Scientist: The target is a lipocalin/cytosolic fatty-acid binding domain-containing protein from an unclassified Elusimicrobiota, and the sequence may be only one domain of it. The site poses a mixed problem: exposed tryptophan and phenylalanine side chains that want nonpolar cover, set among lysines that want negative charge. How does a 75-residue minibinder serve both?
Target sequence: MKTMFAVFLLSLALNFSYAEMAEMKTVDSVDLNRYLGKWYEIAKYPNWFEKNLTAVTAAYSLRDDGKIKVLNAGRKGSPDGKEKTALGKAWVADKKTNAKLKVQFFWPFSGNYWIIELGSNYEYAVVGEPKRKYLWILGRTPEMNEKLYNELLKRIEKHGYDLNKIEKTFYSRVN
Starting binder: MSFEDFSEKTLIAILARMIGTYGGFDLTDEQEERIKEINKQTSYTEDDLAVVAEILEKNPDGLEGFLELFEDYLR

The two are predicted to dock like this:
């Protein structure tokens, strides 16, 4: 069992490959205090850690150590499903802009969190990362104006994302 | 650091924490409780390993995601 488990993991690791892409541009500056609070996921690239989640939110607050507390939440299977939460932390990786952060939910891994679009009133955000593996469109409410959403899609495509992969997050049939 | 620098114990601990942290894994109620218990432990039985392996097998996107996280960590 133990030897078979280790061999299984090693065999999967040997199949990774990456294509080099141009470095993604972030927004020029972020006021992190204004970025805090609750965000609703409007849409995303499908990903393994949200596969069975609906009604996904992220709440950001300041920690005593100056890092950001990250509280992700979602509902399993449907918006009426059991709540699942994940607690993590984030910190600024590039203080010139505050637009490139690291997020960690468990040691030793951290992910890149790059703010690539941000409303002037912090009413929406688009988050990506340099390999364009992940993408989130965030709003301060679970609904986003359709014209704004479509404009963001055009900008996201210019960032090098494939619009056909983007999926809207389900909240409820009445909302 | 390489994948081989992690002991099997450490890899199981990381995987169990990943499974318990992310809600994208399709877990039965029994599996969810077992993962919560495993995440309180510092040593693991063969049955604990089997639970973790079974969950990963049924959630191949999660295993692929772990391998991508691990690859990024290796660089």
């Amino acid at each position: 069992m133990k030897t078979m488990f280790a061999v299984f993991l090693l065999s999967l690791a040997l199949n990774f490959s990456y294509a080099e892409m141009a470095e993604m541009k972030t927004v020029d500056s972020v006021d992190l205090n204004r970025y805090l609070g609750k965000w609703y996921e409007i849409a995303k690239y499908p990903n393994w850690f949200e596969k069975n989640l609906t009604a996904v939110t992220a709440a950001y607050s300041l920690r005593d150590d100056g890092k950001i507390k990250v509280l992700n939440a979602g509902r399993k299977g449907s918006p009426d499903g059991k709540e699942k939460t994940a607690l993590g932390k984030a910190w600024v990786a590039d203080k010139k802009t505050n637009a490139k952060l690291k997020v960690q939910f468990f040691w030793p891994f951290s992910g890149n969190y790059w703010i690539i679009e941000l409303g002037s009133n912090y009413e929406y955000a688009v988050v990506g990362e340099p390999k364009r593996k992940y993408l989130w469109i965030l709003g301060r409410t679970p609904e986003m104006n359709e014209k704004l959403y479509n404009e963001l899609l055009k900008r996201i495509e210019k960032h090098g994302y494939d619009l056909n992969k983007i999926e809207k997050t389900f909240y409820s049939r009445v909302n | 650091m390489s994948f081989e620098d992690f002991s099997e114990k450490t890899l199981i601990a990381i995987l169990a924490r990943m499974i318990g942290t992310y809600g994208g894994f399709d877990l039965t109620d029994e599996q969810e409780e077992r993962i919560k218990e495993i995440n309180k432990q510092t040593s693991y039985t063969e049955d604990d390993l089997a639970v973790v392996a079974e969950i990963l097998e049924k959630n191949p996107d999660g295993l692929e995601g772990f391998l991508e996280l691990f690859e990024d960590y290796l660089r």

Colleague: By position. In the starting model, the binder's helices 1 and 4 and the loop after helix 1 cover the target's aromatics, while binder acids pair with its lysines. All of this, structures and binding outcomes alike, is computed from predicted interfaces; nothing has been measured.

Scientist: The first candidate changes three helix 4 residues of the binder: Glu68Val/Leu69Trp/Tyr73Val. What happens?

Colleague: It is predicted to weaken binding greatly, so the start remains the current lead. There, Glu68 pairs with target Lys133, Leu69 rests against Trp48 and Phe109, and Tyr73 covers Pro108 and Phe109. The candidate's complex can't be placed reliably. Valine has no charge to offer Lys133, which may contribute, but the three mutations can't be separated.

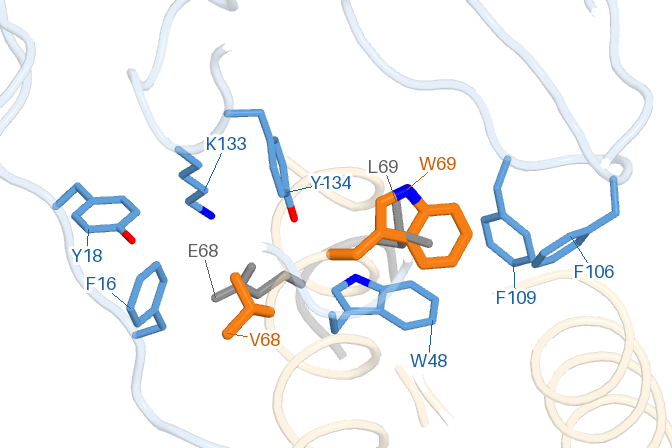
Glu68Val and Leu69Trp near target Trp48, Phe109 and Lys133, with the old side chains in gray, the new in orange and the target in blue. Dashes in these pictures mark polar contacts in a single prediction; some don't hold up in repeat predictions, and the text doesn't count them.

Scientist: Next, also in helix 4: Leu69Met/Asp72Glu.

Colleague: This pair is expected to enhance affinity, and both mutations enter the current lead. Met69 still covers target Trp48 and Phe109, and Glu72 keeps the salt bridge to Lys131. Two contacts elsewhere disappear, from Phe3 and Glu71. Both swaps preserve chemical character, nonpolar for nonpolar and acid for acid, which probably explains why they are tolerated; the contacts don't show where the gain arises.

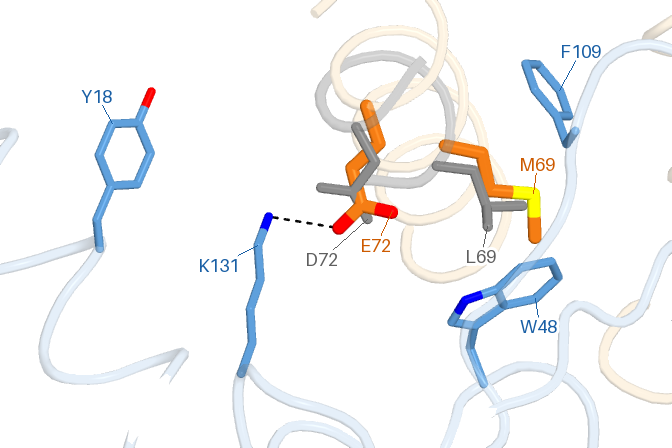
Leu69Met and Asp72Glu beside target Trp48, Phe109 and Lys131.

Scientist: Now the loop after helix 1, plus helix 4: Tyr22His/Gly62Pro.

Colleague: Binding is predicted to weaken greatly, and the current lead stands. Tyr22 lies against target Trp48, Phe49 and Phe106, whereas Gly62 only grazes Trp48. The model with both mutations has no dependable pose. Histidine is smaller and more polar than tyrosine, a plausible handicap among aromatics, though proline in a helix may be just as disruptive.

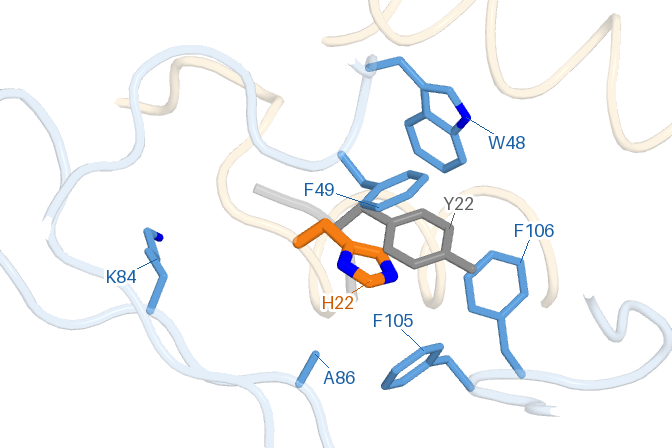
Tyr22His near target Trp48, Phe49 and Phe106.

Scientist: What of Arg17Gln in helix 1 with Phe70Met in helix 4?

Colleague: That candidate is predicted to strengthen binding, so Gln17 and Met70 are carried forward. Each new side chain keeps its predecessor's partner: residue 17 touches target Phe106, and residue 70 touches Phe109. Losing a positive charge may help beside a lysine-rich surface, but Phe70Met came along too, and the unchanged contacts don't settle the matter.

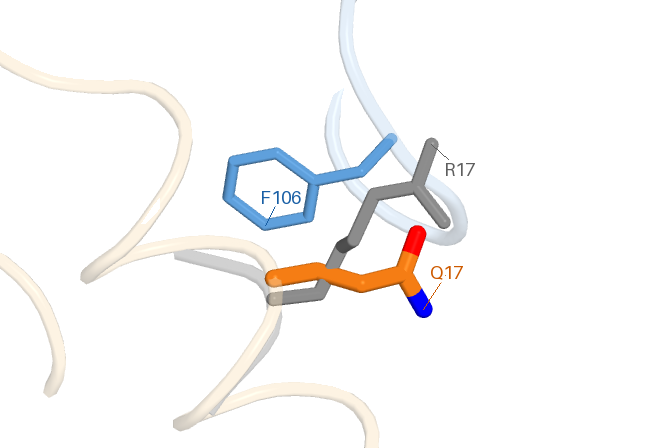
Arg17Gln beside target Phe106.

Scientist: Tyr22 again, this time as Tyr22Glu/Glu68Met. One acid arrives in the loop as another leaves helix 4.

Colleague: The pair is expected to reduce affinity greatly and is dropped. Glu22 still reaches target Trp48, Phe49 and Phe106, but Met68 loses the salt bridge to Lys133. Elsewhere, Glu32 trades Lys76 for Lys84. A charged side chain probably suits those aromatics less well than tyrosine, even where it touches them.

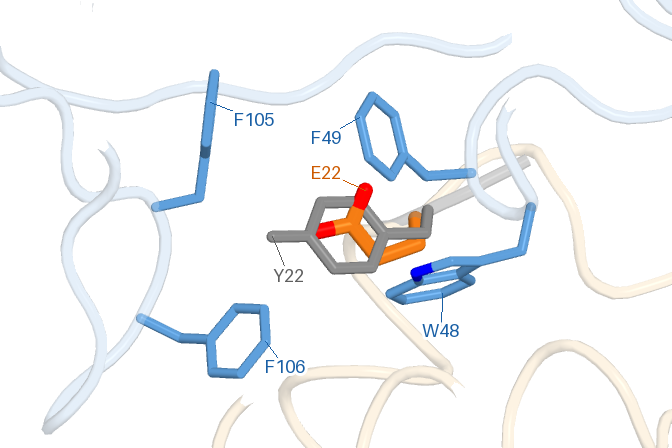
Tyr22Glu against target Trp48, Phe49 and Phe106.

Scientist: Then one larger and one smaller side chain: Ile14Phe in helix 1 and Met69Ala in helix 4.

Colleague: Affinity is predicted to fall greatly, leaving the current lead unchanged. Ile14 touches target Phe106, Trp107, Pro108 and Phe109, and Met69 covers Trp48 and Phe109. With both replaced, the complex has no trustworthy arrangement. Alanine offers much less nonpolar surface than methionine, a likely cost, but Ile14Phe could share the blame.

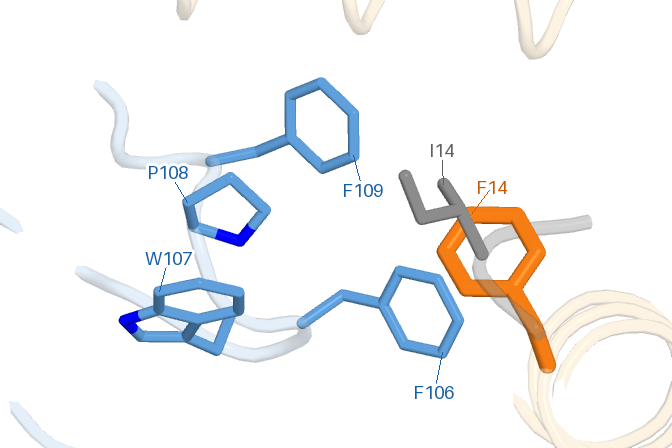
Ile14Phe near target Phe106, Trp107, Pro108 and Phe109.

Scientist: Does a neutral polar residue do better in the loop? The candidate is Tyr22Gln/Met69Leu.

Colleague: No, it is predicted to weaken binding greatly, and neither mutation is kept. The lead's Tyr22 contacts with target Trp48, Phe49 and Phe106 can't be traced in the new model, which lacks a reliable pose. Glutamine lacks tyrosine's aromatic ring, so that may matter more than Met69Leu, since the starting design carried leucine at 69.

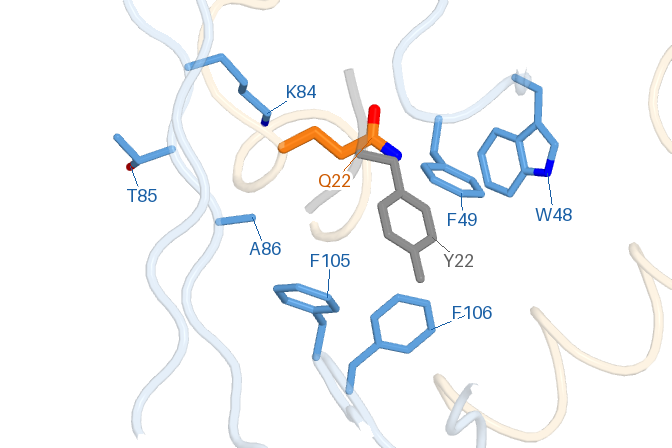
Tyr22Gln laid onto the earlier design's pose, near target Trp48, Phe49 and Phe106.

Scientist: Consider Gly20Arg, at the end of helix 1, with Asp29Gly in helix 2.

Colleague: This one is expected to reduce affinity, plainly though less drastically than the previous candidate; the current lead holds. Residue 20 keeps its backbone hydrogen bond to target Lys84. Gly29, however, can't replace the salt bridge Asp29 makes with Lys82, and Gly24 loses a backbone hydrogen bond with Phe49. Swapping an acid for glycine while adding a positive charge near lysines is probably unfavorable.

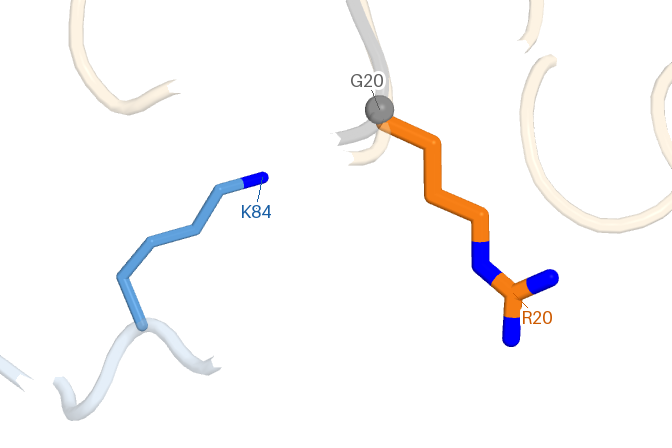
Gly20Arg beside target Lys84.

Scientist: And Met18Glu in helix 1 with Glu72Met in helix 4, which exchanges the two residue types?

Colleague: The exchange is predicted to weaken binding greatly, so it goes no further. Met18 sits against target Trp48 and Phe106, while Glu72 hardly reaches Lys131 in this lead's model. The candidate yields no dependable pose. Putting a charge against two aromatics is the likelier fault, though the pair was tried only together.

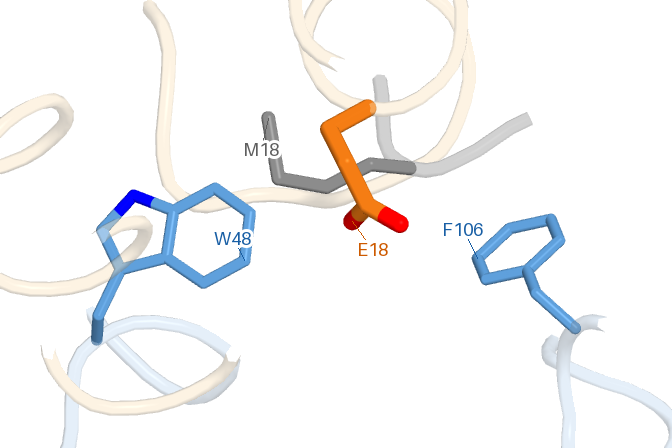
Met18Glu near target Trp48 and Phe106.

Scientist: The next candidate reworks the loop: Tyr22Gly/Gly24Phe, with Leu49Lys in helix 3.

Colleague: It is predicted to strengthen binding, and all three mutations join the current lead. Phe24 now covers target Trp48, Phe49, Phe105 and Phe106, while Gly22 forms a backbone hydrogen bond with Thr85. Asp26 gains a salt bridge to Lys76 and Glu32 one to Lys84; some backbone hydrogen bonds to Lys84 and Phe49 are lost. The loop apparently still needs an aromatic, but not necessarily at position 22. Lys49 has no steady contact with the target.

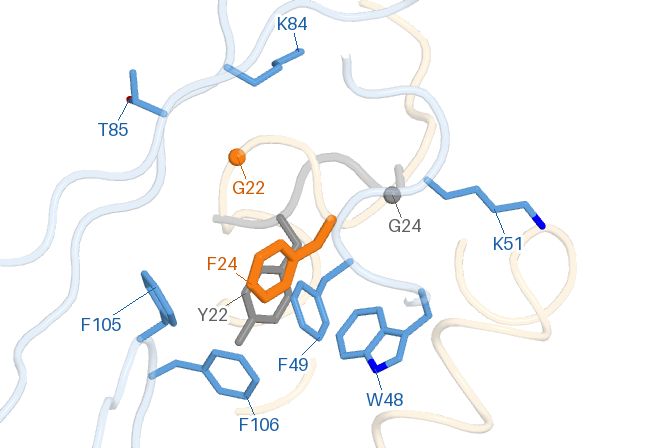
Tyr22Gly and Gly24Phe among target Trp48, Phe49, Thr85, Phe105 and Phe106.

Scientist: Next, Phe6Asn near the binder's start and Met18Leu in helix 1.

Colleague: Affinity is predicted to drop greatly, and the current lead is retained. Phe6 has only slight contact with target Trp107, while Met18 rests on Trp48 and Phe106. No reliable pose survives. Leucine is nonpolar like methionine, so the contacts don't readily explain so large a loss.

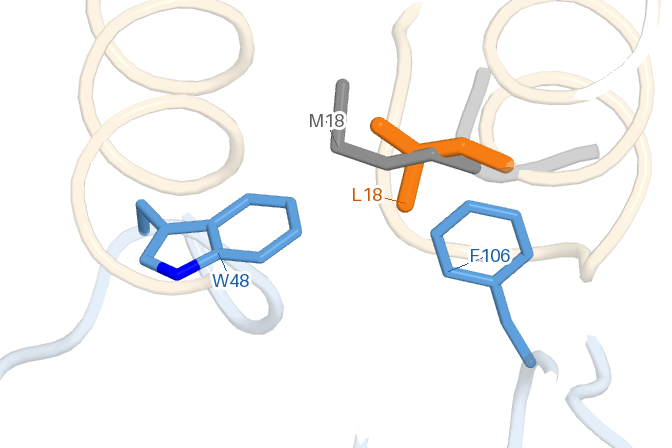
Met18Leu beside target Trp48 and Phe106.

Scientist: How about Thr21Val in the loop with Ala50Glu in helix 3?

Colleague: The pair is expected to enhance affinity and becomes part of the current lead. Thr21 touches only target Ala86; Val21 touches Ala86, Phe105 and Phe106. A nonpolar side chain probably suits those neighbors better than threonine's hydroxyl. Residue 50 has no steady target contact before or after, so its share is unclear.

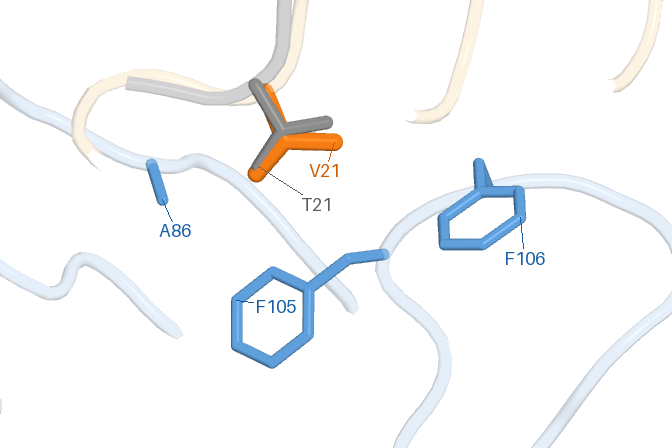
Thr21Val near target Ala86, Phe105 and Phe106.

Scientist: Could a bigger side chain there go further? The candidate is Gln17Met/Val21Phe/Met70Gln.

Colleague: Binding is predicted to weaken greatly, and all three are left out. In the lead, Gln17 touches target Phe106, Val21 meets Ala86, Phe105 and Phe106, and Met70 covers Phe109. The new complex has no credible placement. Phenylalanine may be too bulky at 21, and glutamine too polar at 70; nothing here separates them.

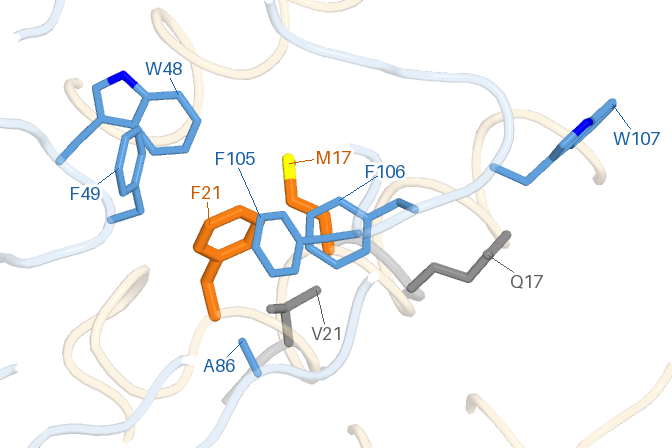
Val21Phe and Gln17Met near target Ala86, Phe105 and Phe106.

Scientist: The opposite direction, then: Val21Ala, with Leu27Val in the loop and Glu68Met in helix 4.

Colleague: That too is expected to reduce affinity greatly, so the current lead stays. Val21's three contacts, Leu27's backbone hydrogen bond to target Lys76 and Glu68's salt bridge to Lys133 all belong to a pose the candidate fails to reproduce with confidence. Alanine offers less nonpolar surface, and methionine can't pair with a lysine; either could contribute.

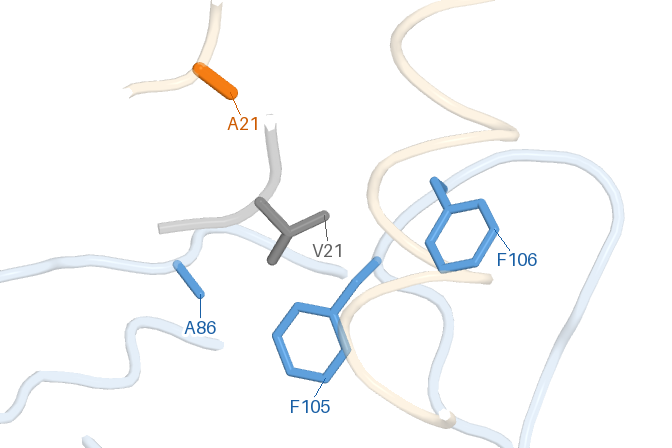
Val21Ala laid onto the earlier design's pose, near target Ala86, Phe105 and Phe106.

Scientist: Three changes in helix 4: Asp61Met/Gly65Ala/Met69Val.

Colleague: They are predicted to weaken binding greatly, and none is adopted. Val69 keeps contact with target Trp48, Phe106 and Phe109, and Ala65 gains Trp48. Met61 still touches Lys51 but gives up Asp61's salt bridge. That lost charge pairing is a reasonable suspect, though contacts also shift in the loop and helix 1.

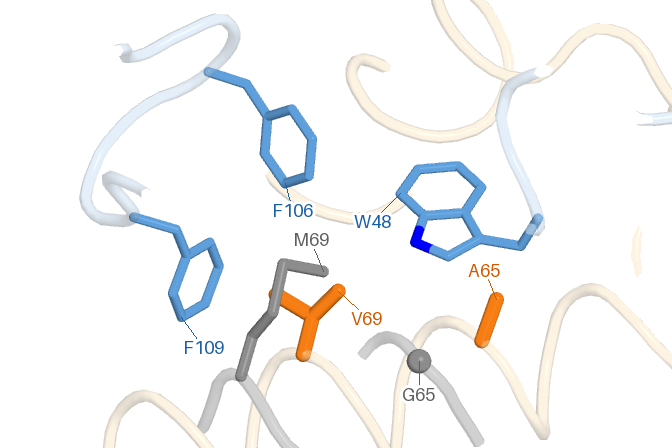
Met69Val and Gly65Ala near target Trp48, Phe106 and Phe109.

Scientist: What about Gly23Ala in the loop with Glu72Val in helix 4?

Colleague: It is expected to reduce affinity greatly, so the lead is unchanged. Ala23 actually gains contacts with target Lys84, Thr85 and Ala86, including a backbone hydrogen bond with Thr85. Val72, by contrast, loses the salt bridge to Lys131, and Gln17 no longer touches Phe106. The uncharged valine may be the problem; added contacts at 23 don't rescue the prediction.

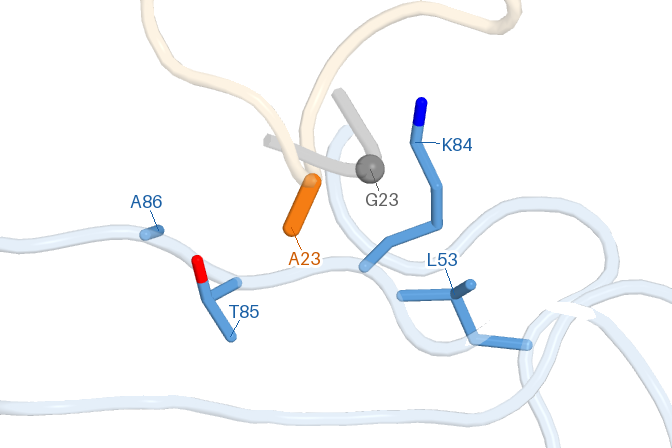
Gly23Ala beside target Lys84, Thr85 and Ala86.

Scientist: And Met69Arg/Glu72Gln, again in helix 4?

Colleague: The prediction is much weaker binding, and both mutations are rejected. Met69 covers target Trp48, Phe106 and Phe109, and Glu72 pairs with Lys131; the candidate has no trustworthy pose. Arginine brings charge to a nonpolar contact, while glutamine removes it from a salt bridge, so both probably run against the local chemistry.

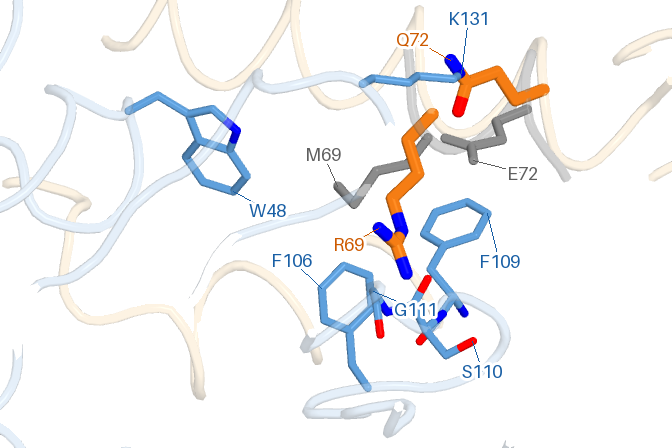
Met69Arg and Glu72Gln laid onto the earlier design's pose, near target Trp48, Phe106, Phe109 and Lys131.

Scientist: Which design stands at the end?

Colleague: The lead with Thr21Val/Ala50Glu, which also carries Arg17Gln, Tyr22Gly, Gly24Phe, Leu49Lys, Leu69Met, Phe70Met and Asp72Glu. Its binding is predicted to be far stronger than the start's.
Final binder: MSFEDFSEKTLIAILAQMIGVGGFFDLTDEQEERIKEINKQTSYTEDDKEVVAEILEKNPDGLEGFLEMMEEYLR

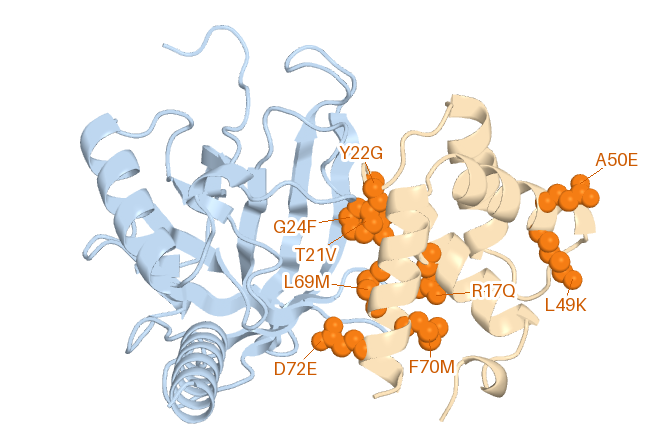
The whole final complex, target pale blue and binder pale orange, with side chains that differ from the start as orange spheres.

Scientist: What does this target want from a binder?

Colleague: The predictions favor nonpolar cover over the target's aromatics. Ile14 and Met18 in helix 1 and Met69 and Met70 in helix 4 supply much of it. Every replacement tried for Met69 fails, though always alongside another mutation. The loop favors one well-placed aromatic: Phe24 serves with glycine at 22, whereas histidine, glutamate and glutamine at 22, without Phe24, all fare badly. At 21, valine looks best; alanine and phenylalanine appear only in failing combinations.

The lysines call for acids: Asp26 for Lys76, Asp29 for Lys82, Glu32 for Lys82 and Lys84, Asp61 for Lys51, Glu68 for Lys133 and Glu72 for Lys131. Every candidate that neutralizes 29, 61, 68 or 72 is predicted to bind worse, though never as a lone change. So avoid removing those acids, placing charge against the aromatics, or trusting contact gains alone: Ala23 adds several in a candidate that is still predicted to bind much more weakly.